Antibody variants against a bacterial DNA-binding protein

The target is a bacterial DNA-binding protein: MSKRSAALDTMPPSVLANLRALGEDLAIARKRRREPLRSWAQRIGVSEPTLIRMEKGDPSVSMGVYATALWMMGRAQVLAEIAAPEHDRGALEDAIRAAKSRSVRKRPPLYQLPSPTNGTSDVDT

The starting antibody Fv, numbered sequentially along each chain: VH: QVQLVQSGAEVKKPGASVKVSCKASGYTFTHYDMHWVRQAPGQGLEWMGYILPAYGVTKYNEKFRGKATMTSDTSASTAYMELSSLRSDDTAVYYCARDDLDDDYLAYWGQGTTVTVSS VL: DIVMTQSPSTLSASVGDRVTITCKASQDITNNLAWYQQKPGKAPKLLISDASKLQSGVPSRFSGSGSGTEFTLTISSLQPDDFATYFCQQYLILPSTFGQGTKLEIK

Predicted structure:
């Protein structure tokens, strides 16, 4: 095995666990399609050993390989959505709080403002 | 030439802990999941979970969450499973087993470690 | 969890007999099924992976078939060494699960 990068040495355990879960689900998707490793790897553009590593959640496999595997199962569009600004609830809640503390203008209410969304994601399992 | 050699039998009292070891040889320890399987006396096989030693990632069967803790020492090519708060129904043979490269069938098994919990 | 149901639980047979053990999965597992043999006091031994792939060193009298939810292990001509307990295992979706076992006995 090659040397580990500093990022790999400091990677949070929950990130590693989430990558393993993703890899396992990608493997299930391939197996449900009855696809052998060789043909699947060729279509993604990687070697069979790299495909096996990705399916085990190896964090050193490039995100591009993971993204291509998601594309193989028709799910690549989620990558454009998962960090969208409207989904960043922590930043959105901070912006709402800051806006409320600046504004003191009163109007007759016609509707209630939406409630802030529930909490930040938990990085632990 | 893959070999998995487990630690010896253990007799424990209720409430104690036990740590079973599984020393691997004949392959690159960090490249394969190490699984643990339980077999209570006269019973079938139950998958307990695995560890991937390269990253310390574990997955537990929910039945054993909080009971079992799986760890590894890559410098010693050894996997460990600790059972806590032992009860008499934890009496069983515990196996380590290595999967294959791309699938979770268990190609290689340790000899088993008998853990007996009795007052 | 995927439930694996083996039948029969106990099978009595004589040397030379052809025996069949079945394993049913509660959901489609494609060919992600393995068969194991276990003798008393010993660890299980892998016989077959991918429902039908005979492992190296396993006698050719053993064969497996099936896909989806129904699988069989067949021993074409039973030998004295084959009296043991047999387990199937699905390994498509975690937690991996085993059948309850089939004890193959003399007579």
């Amino acid at each position: 095995m090659s040397k580990r990068s500093a990022a790999l040495d400091t990677m949070p355990p929950s990130v590693l666990a989430n990558l393993r879960a993703l890899g396992e689900d990608l493997a299930i998707a391939r197996k449900r399609r009855r696809e052998p490793l060789r043909s699947w790897a060729q279509r993604i553009g990687v070697s069979e050993p790299t495909l096996i590593r990705m399916e085990k959640g190896d964090p050193s496999v490039s995100m591009g390989v993971y993204a291509t595997a998601l594309w193989m199962m028709g799910r690549a569009q989620v990558l454009a959505e998962i960090a969208a600004p409207e989904h960043d609830r922590g930043a959105l809640e901070d912006a709402i709080r800051a806006a409320k503390s600046r504004s003191v203008r009163k109007r007759p209410p016609l509707y209630q403002l939406p409630s802030p969304t529930n909490g930040t994601s938990d990085v632990d399992t | 030439q893959v070999q998995l050699v487990q630690s010896g039998a253990e007799v424990k009292k209720p409430g104690a802990s036990v740590k079973v070891s599984c020393k691997a040889s004949g392959y690159t320890f960090t490249h394969y999941d190490m699984h643990w399987v339980r077999q209570a006396p006269g019973q079938g096989l139950e998958w307990m979970g695995y560890i991937l030693p390269a990253y310390g990632v574990t997955k537990y069967n929910e039945k054993f969450r909080g009971k079992a803790t799986m760890t590894s020492d890559t410098s010693a090519s050894t996997a460990y499973m600790e059972l806590s708060s032992l009860r008499s129904d934890d009496t069983a043979v515990y196996y380590c087993a290595r999967d294959d490269l791309d699938d979770d069938y268990l190609a290689y098994w340790g000899q088993g470690t008998t853990v007996t919990v009795s007052s | 969890d995927i439930v694996m149901t083996q039948s029969p639980s106990t099978l009595s047979a004589s040397v030379g007999d052809r025996v069949t053990i079945t394993c049913k999965a509660s959901q489609d597992i494609t060919n992600n099924l393995a068969w194991y043999q276990q003798k008393p006091g010993k660890a299980p031994k892998l016989l077959i992976s991918d429902a039908s792939k005979l492992q190296s060193g396993v006698p050719s009298r053993f064969s497996g078939s099936g896909s989806g939810t129904e699988f069989t292990l067949t021993i074409s001509s039973l030998q004295p060494d084959d009296f043991a307990t047999y387990f199937c295992q699905q390994y498509l979706i975690l937690p991996s699960t085993f059948g309850q076992g089939t004890k193959l006995e003399i007579k």

None of these antibodies has been made or assayed, so every structure and outcome here is a computed prediction.

Q: Heavy Y50 hydrogen-bonds to target R20 and E24 and rests against R20. Does the heavy Y50→W variant retain less affinity than the starting design, our first incumbent?

A: Yes, it is predicted to retain less. The model cannot place this variant reliably, so its contacts are unknown. Tryptophan is bulkier and lacks the hydroxyl that probably lets tyrosine serve both charged partners.

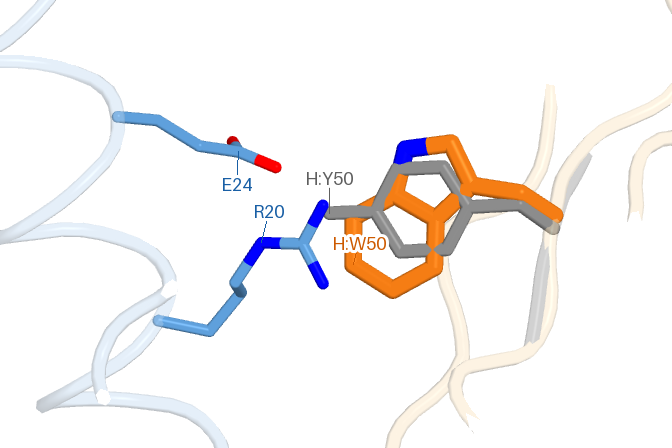
Heavy Y50→W beside target R20 and E24, with the old side chain gray, the new one orange and target residues blue. Only one of the repeated predictions is pictured each time, with dashes for its possible hydrogen bonds; the discussion ignores those that don't recur across predictions.

Q: Light N32 only grazes target K31. Does light N32→Q weaken binding?

A: No, it strengthens predicted binding, and this variant becomes the incumbent. Light Q32 hydrogen-bonds to target K31 and lies against it. One extra methylene apparently brings the amide within reach of the lysine.

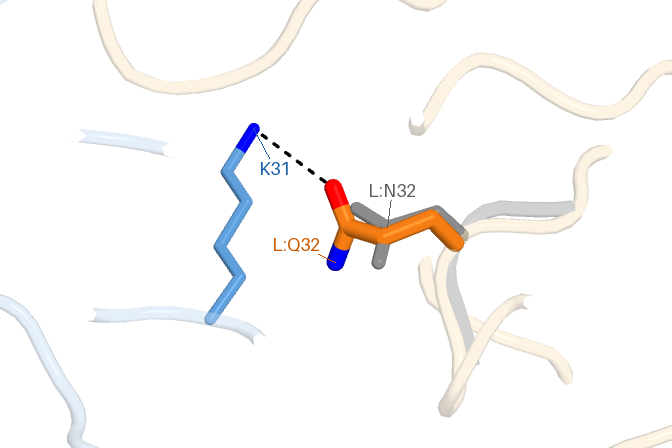
Light N32→Q beside target K31.

Q: Heavy Y55 sits against target L16 and P59 and hydrogen-bonds to D58, heavy T58 has no lasting contact, and light L92 leans on target K31. Does heavy Y55→W / heavy T58→K / light L92→V help or hurt?

A: It hurts predicted binding badly, and no dependable pose emerges. Losing the tyrosine hydroxyl or shortening the leucine could matter, but the three mutations cannot be judged separately.

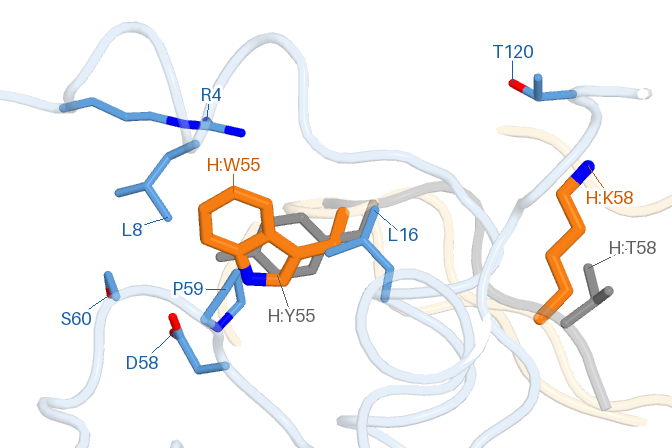
Heavy Y55→W / heavy T58→K with target residues including L16, D58 and P59.

Q: Heavy D33 forms salt bridges with target R20 and K56, heavy L52 brushes the same pair, and light T30 rests on target R34. Is heavy D33→A / heavy L52→Y / light T30→Y an improvement in binding?

A: No, it is a large predicted regression, with no trustworthy pose. Removing a carboxylate that serves two positive residues is a plausible cause, though this variant does not isolate it.

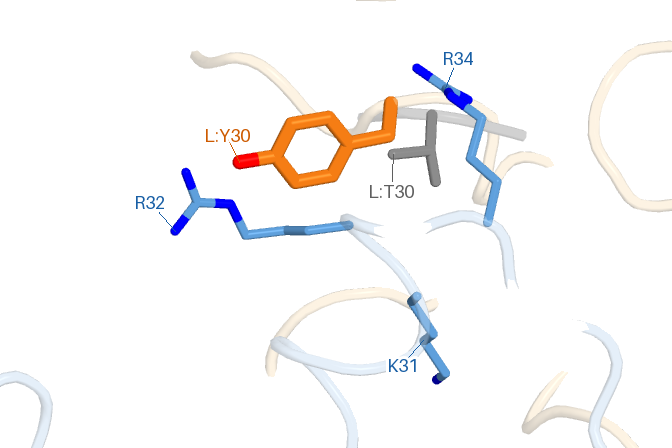
Light T30→Y near target K31, R32 and R34.

Q: Heavy D103, in CDR-H3, makes a salt bridge with target K31. Would heavy D103→E hurt the antibody's grip?

A: No, binding is expected to hold about steady, and the incumbent stays. The longer glutamate keeps the charge but hardly meets target K31, which suggests that this particular salt bridge contributes little.

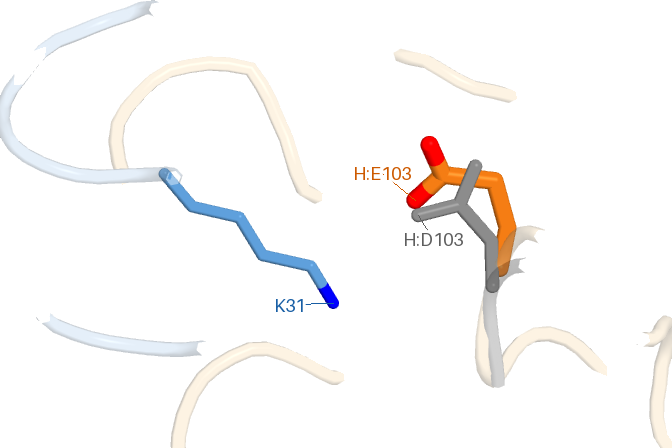
Heavy D103→E beside target K31.

Q: Heavy D33 pairs with target R20 and K56, light T30 contacts target R34, and light Q32 hydrogen-bonds to and lies along target K31. Does heavy D33→L / light T30→F / light Q32→N retain less affinity than the incumbent?

A: Yes, far less by prediction, and its placement is uncertain. The variant removes the acid at heavy 33 and undoes the helpful glutamine at light 32. Both may contribute, and the phenylalanine's share is unknown.

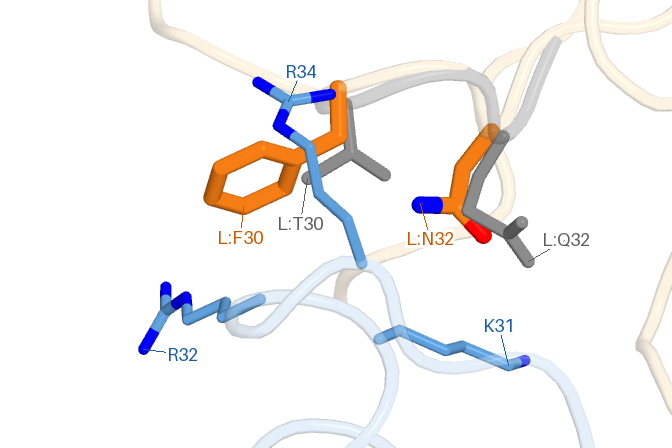
Light T30→F / light Q32→N, laid onto the incumbent's pose, near target K31, R32 and R34.

Q: Light L94, in CDR-L3, makes only glancing contact with target E24. Does light L94→F weaken binding?

A: No, it strengthens modelled binding, and the mutation joins light N32→Q in the incumbent. The ring packs against target E24, and the starting design's salt bridge from heavy K59 to that glutamate returns. The broader side chain probably fills space that leucine leaves open.

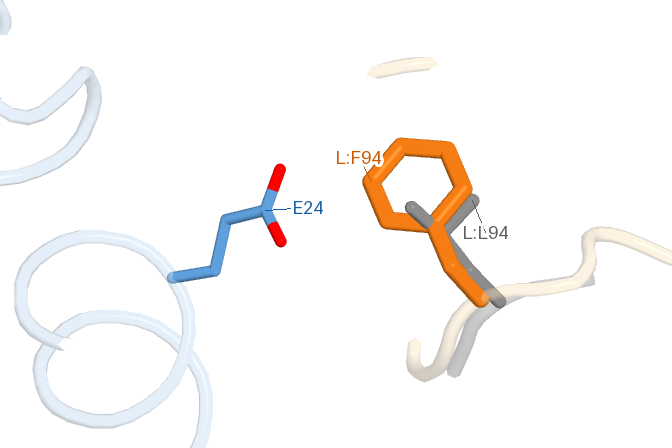
Light L94→F beside target E24.

Q: Heavy D102, in CDR-H3, lies against the hydrophobic target residues L37 and I52. Does heavy D102→W help or hurt?

A: It hurts predicted binding. Tryptophan touches the same two residues, so the contacts do not explain the loss. Hydrophobic neighbors do not guarantee that a large aromatic will suit a position.

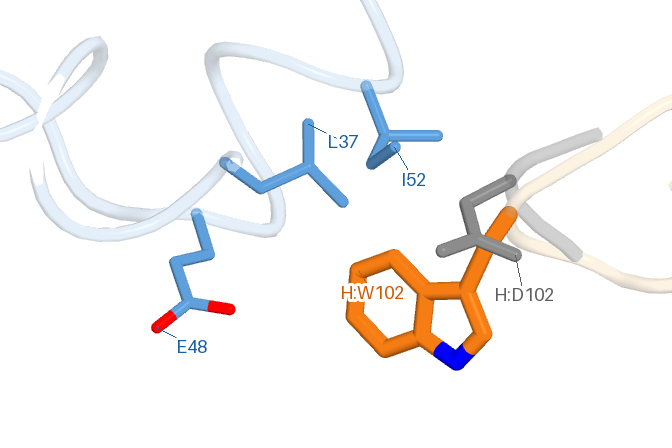
Heavy D102→W with target L37, E48 and I52.

Q: Light T30, in CDR-L1, now rests against target R32 and R34. Does light T30→W represent an improvement in binding?

A: No; computed binding is about the same, and the incumbent stays. Tryptophan lies against target K31 and R34. Elsewhere, heavy V57 reaches target A17 and light Q27 hydrogen-bonds to target R32, while heavy Y55 lets go of target D58. These gains and losses may cancel.

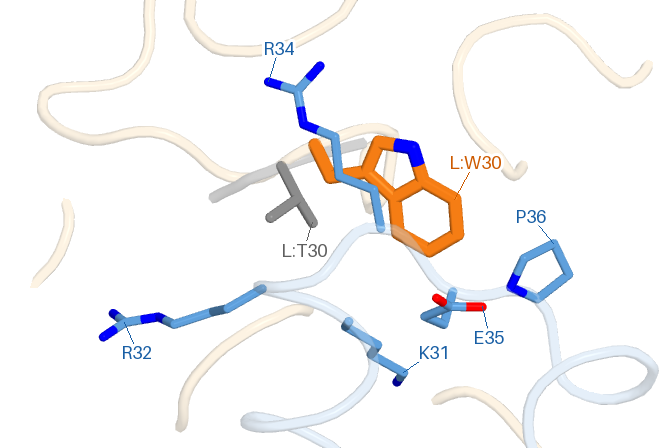
Light T30→W with target residues including K31, R32 and R34.

Q: With light Q32 and F94 in place, heavy Y50 still hydrogen-bonds to target R20 and E24 and packs against R20. Would heavy Y50→W hurt the grip in this setting?

A: Yes, it is predicted to weaken binding greatly. Tryptophan stays against target R20 but makes neither hydrogen bond. Light F94 also loses its packing with target E24, as does heavy Y55 with target D58, so the larger ring seems to unsettle other contacts too.

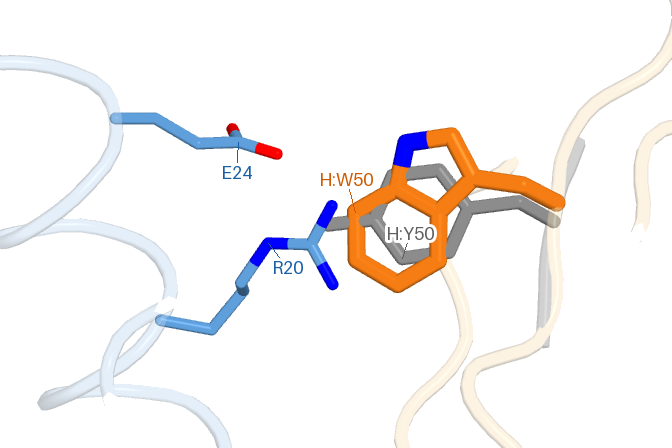
Heavy Y50→W beside target R20 and E24.

Q: Light Q32 holds target K31 through a hydrogen bond and packing. Does the light Q32→F variant retain less affinity than the incumbent?

A: Yes, much less in the prediction. Phenylalanine contacts target K31, R32 and R34 without the hydrogen bond, and the antibody shifts. Heavy Y50 moves from target R20 to K56, heavy Y55 meets target R53, and heavy D33 loses its salt bridge to target R20. The ring apparently fits only at the expense of the heavy chain's hold on that arginine.

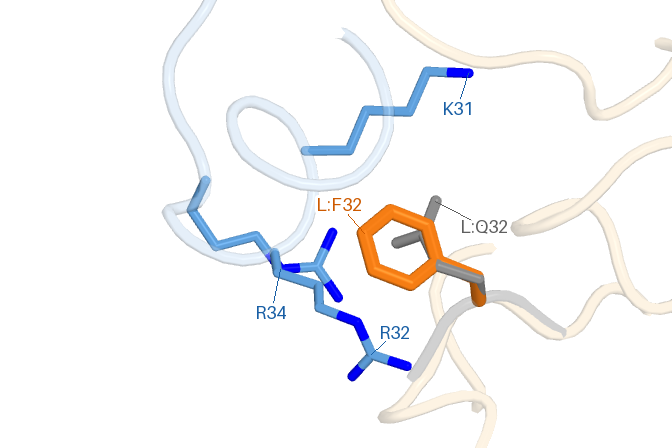
Light Q32→F near target K31, R32 and R34, with the old antibody laid onto the new pose.

Q: Light L92, in CDR-L3, nestles against target I28 and K31. Does light L92→R weaken binding?

A: Yes, predicted binding falls sharply, and the model settles on no reliable pose. Arginine probably trades useful hydrophobic packing for a positive charge beside target K31 and R32.

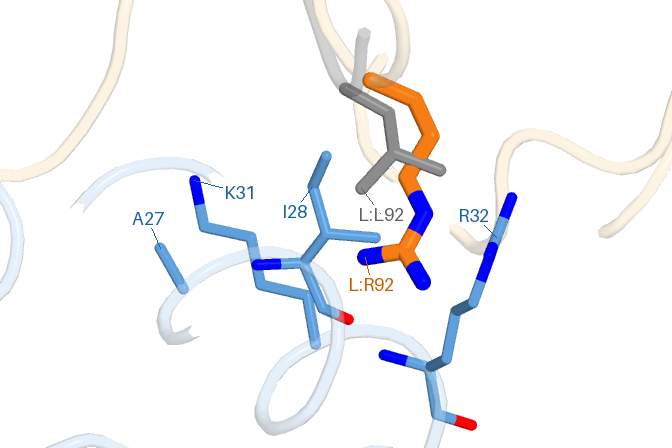
Light L92→R, laid onto the incumbent's pose, with target A27, I28, K31 and R32.

Q: Heavy V57, in CDR-H2, touches target L16 and R20. Does heavy V57→I help or hurt?

A: It hurts modelled binding. Isoleucine keeps both contacts and adds target A17, but packing is lost between heavy Y55 and target D58 and between heavy D102 and target I52. The extra carbon may nudge an already snug interface out of place.

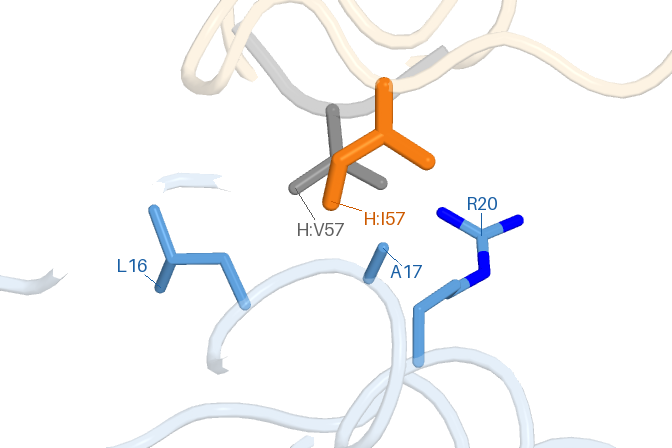
Heavy V57→I with target L16, A17 and R20.

Q: Heavy H31 and A54 have no consistent target contact, and heavy L52 only skims target R20 and K56. Is heavy H31→D / heavy L52→Y / heavy A54→K an improvement in binding?

A: Yes, a predicted improvement, and all three mutations enter the incumbent. Heavy Y52 packs against target K56, which heavy D31 just reaches. Heavy K54 forms a salt bridge with target D58, although it sits near the like-charged target R53, and heavy D104 loses a salt bridge to target K56. The new contacts seem to outweigh these costs, but no single mutation can take the credit. Since tyrosine is tolerated at heavy 52 here, the earlier loss with heavy L52→Y more likely reflects its companion mutations.

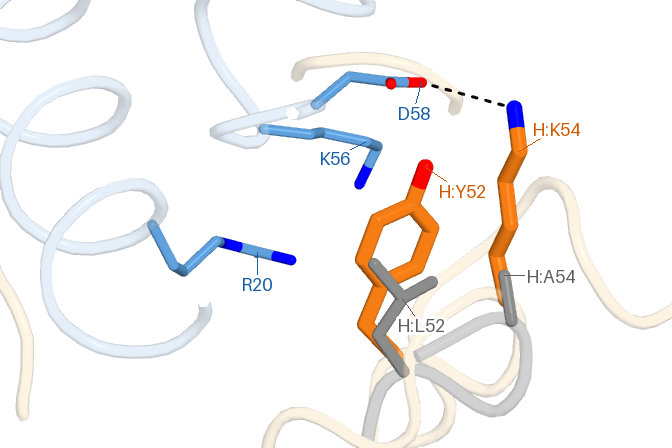
Heavy L52→Y / heavy A54→K with target R20, K56 and D58.

Q: Light T30 rests on target R34, light N31 has no stable contact, and light Q32 hydrogen-bonds to and packs against target K31. Would light T30→D / light N31→W / light Q32→Y hurt the grip?

A: Yes, it is expected to weaken binding severely. Light D30 scarcely meets target R32 and R34, light W31 lies on target R34, and light Y32 packs against target K31 while bonding to its backbone. The backbone of heavy D102 gains a hydrogen bond to that lysine, but light S67 loses its bond to target R34, and packing by heavy D102 on target I52 and by light I93 on target I28 disappears. Crowding in CDR-L1 would fit the result for light Q32→F, though the individual effects are unresolved.

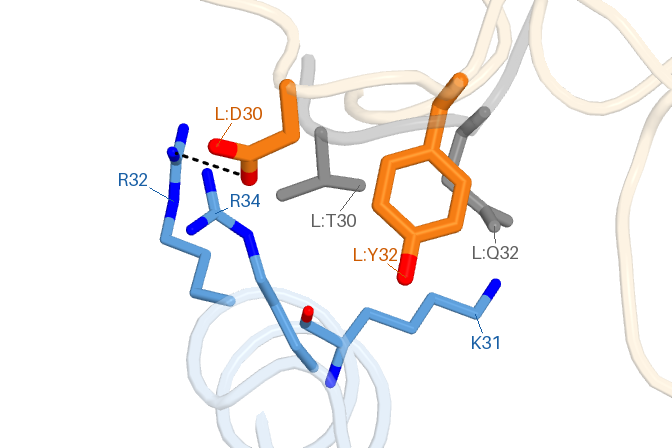
Light T30→D / light Q32→Y near target K31, R32 and R34.

Q: Heavy Y50 hydrogen-bonds to target R20 and E24, heavy Y52 lies on target K56, and heavy K54 pairs with target D58 near R53. Does heavy Y50→R / heavy Y52→E / heavy K54→T retain less affinity than the incumbent?

A: Yes, its computed affinity is far lower. Heavy R50 forms a salt bridge with target E24 but presses against the positive target R20. Heavy E52 and T54 merely graze target R20 and R4, respectively. Heavy Y55 releases target D58, and heavy K59 loses its bridge to target E24. The damage probably reflects these combined losses across CDR-H2.

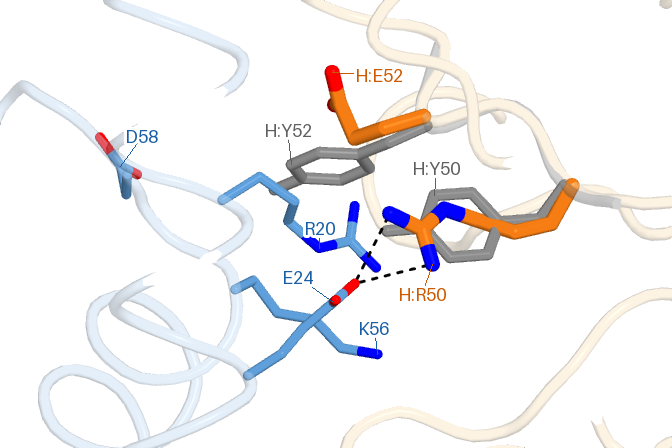
Heavy Y50→R / heavy Y52→E with target R20, E24, K56 and D58.

Q: In the incumbent, heavy Y50 rests on target R20 and hydrogen-bonds to both it and target E24. Does heavy Y50→R alone weaken binding?

A: Yes, it is predicted to. Arginine makes a salt bridge with target E24 but brings positive charge close to target R20. Heavy V57 gains target A17 and the heavy D102 backbone bonds to target K31, while the hydrogen bonds from heavy Y55 to target D58 and from light Q32 to target K31 vanish. A neutral hydroxyl can likely satisfy two oppositely charged neighbors, whereas arginine suits only one.

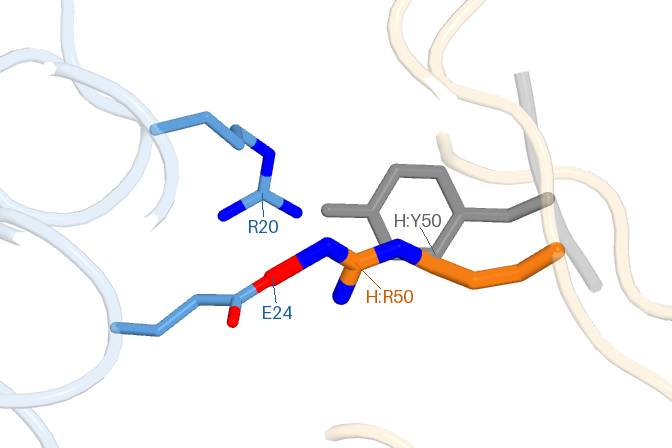
Heavy Y50→R beside target R20 and E24.

The best design carries heavy H31→D / heavy L52→Y / heavy A54→K / light N32→Q / light L94→F. It is predicted to bind far better than the starting design, with a confidently modelled interface.

Its sequence: VH: QVQLVQSGAEVKKPGASVKVSCKASGYTFTDYDMHWVRQAPGQGLEWMGYIYPKYGVTKYNEKFRGKATMTSDTSASTAYMELSSLRSDDTAVYYCARDDLDDDYLAYWGQGTTVTVSS VL: DIVMTQSPSTLSASVGDRVTITCKASQDITNQLAWYQQKPGKAPKLLISDASKLQSGVPSRFSGSGSGTEFTLTISSLQPDDFATYFCQQYLIFPSTFGQGTKLEIK

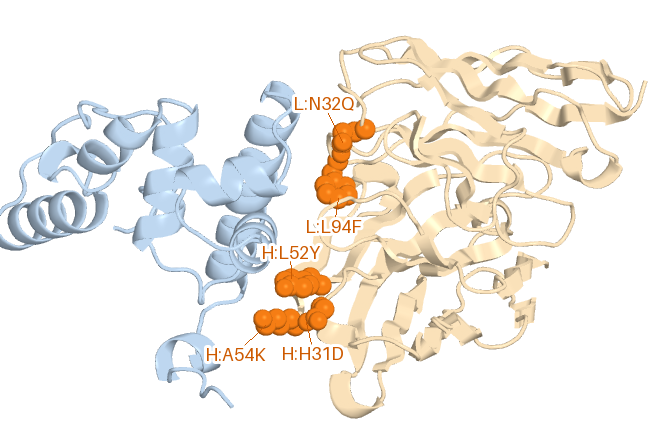
The whole final complex, with the target pale blue, the antibody pale orange and side chains that differ from the start as orange spheres.

The predictions favor an antibody that meets this largely positive surface with well-placed acids, neutral hydrogen-bonding groups and closely fitted packing. On the heavy chain, that means tyrosine at 50 for target R20 and E24, and a compact valine at 57 against target L16 and R20. Aspartate at heavy 33 for target R20 and K56, and tyrosine at heavy 55 for target L16, D58 and P59, also look important, though both are changed only in combination. Heavy D31, Y52 and K54 are favored as a set around target K56 and D58, while heavy K59 pairs with target E24.

On the light chain, the predictions favor glutamine at 32 to reach target K31, leucine at 92 against the same lysine, and phenylalanine at 94 against target E24. Light 30 tolerates tryptophan and heavy 103 tolerates glutamate, with no predicted gain. The mutations to avoid are those that put arginine beside the target's positive residues, at heavy 50 or light 92, and those that add bulk where the smaller residue fares better: tryptophan at heavy 50 or 102, isoleucine at heavy 57, and an aromatic ring at light 32.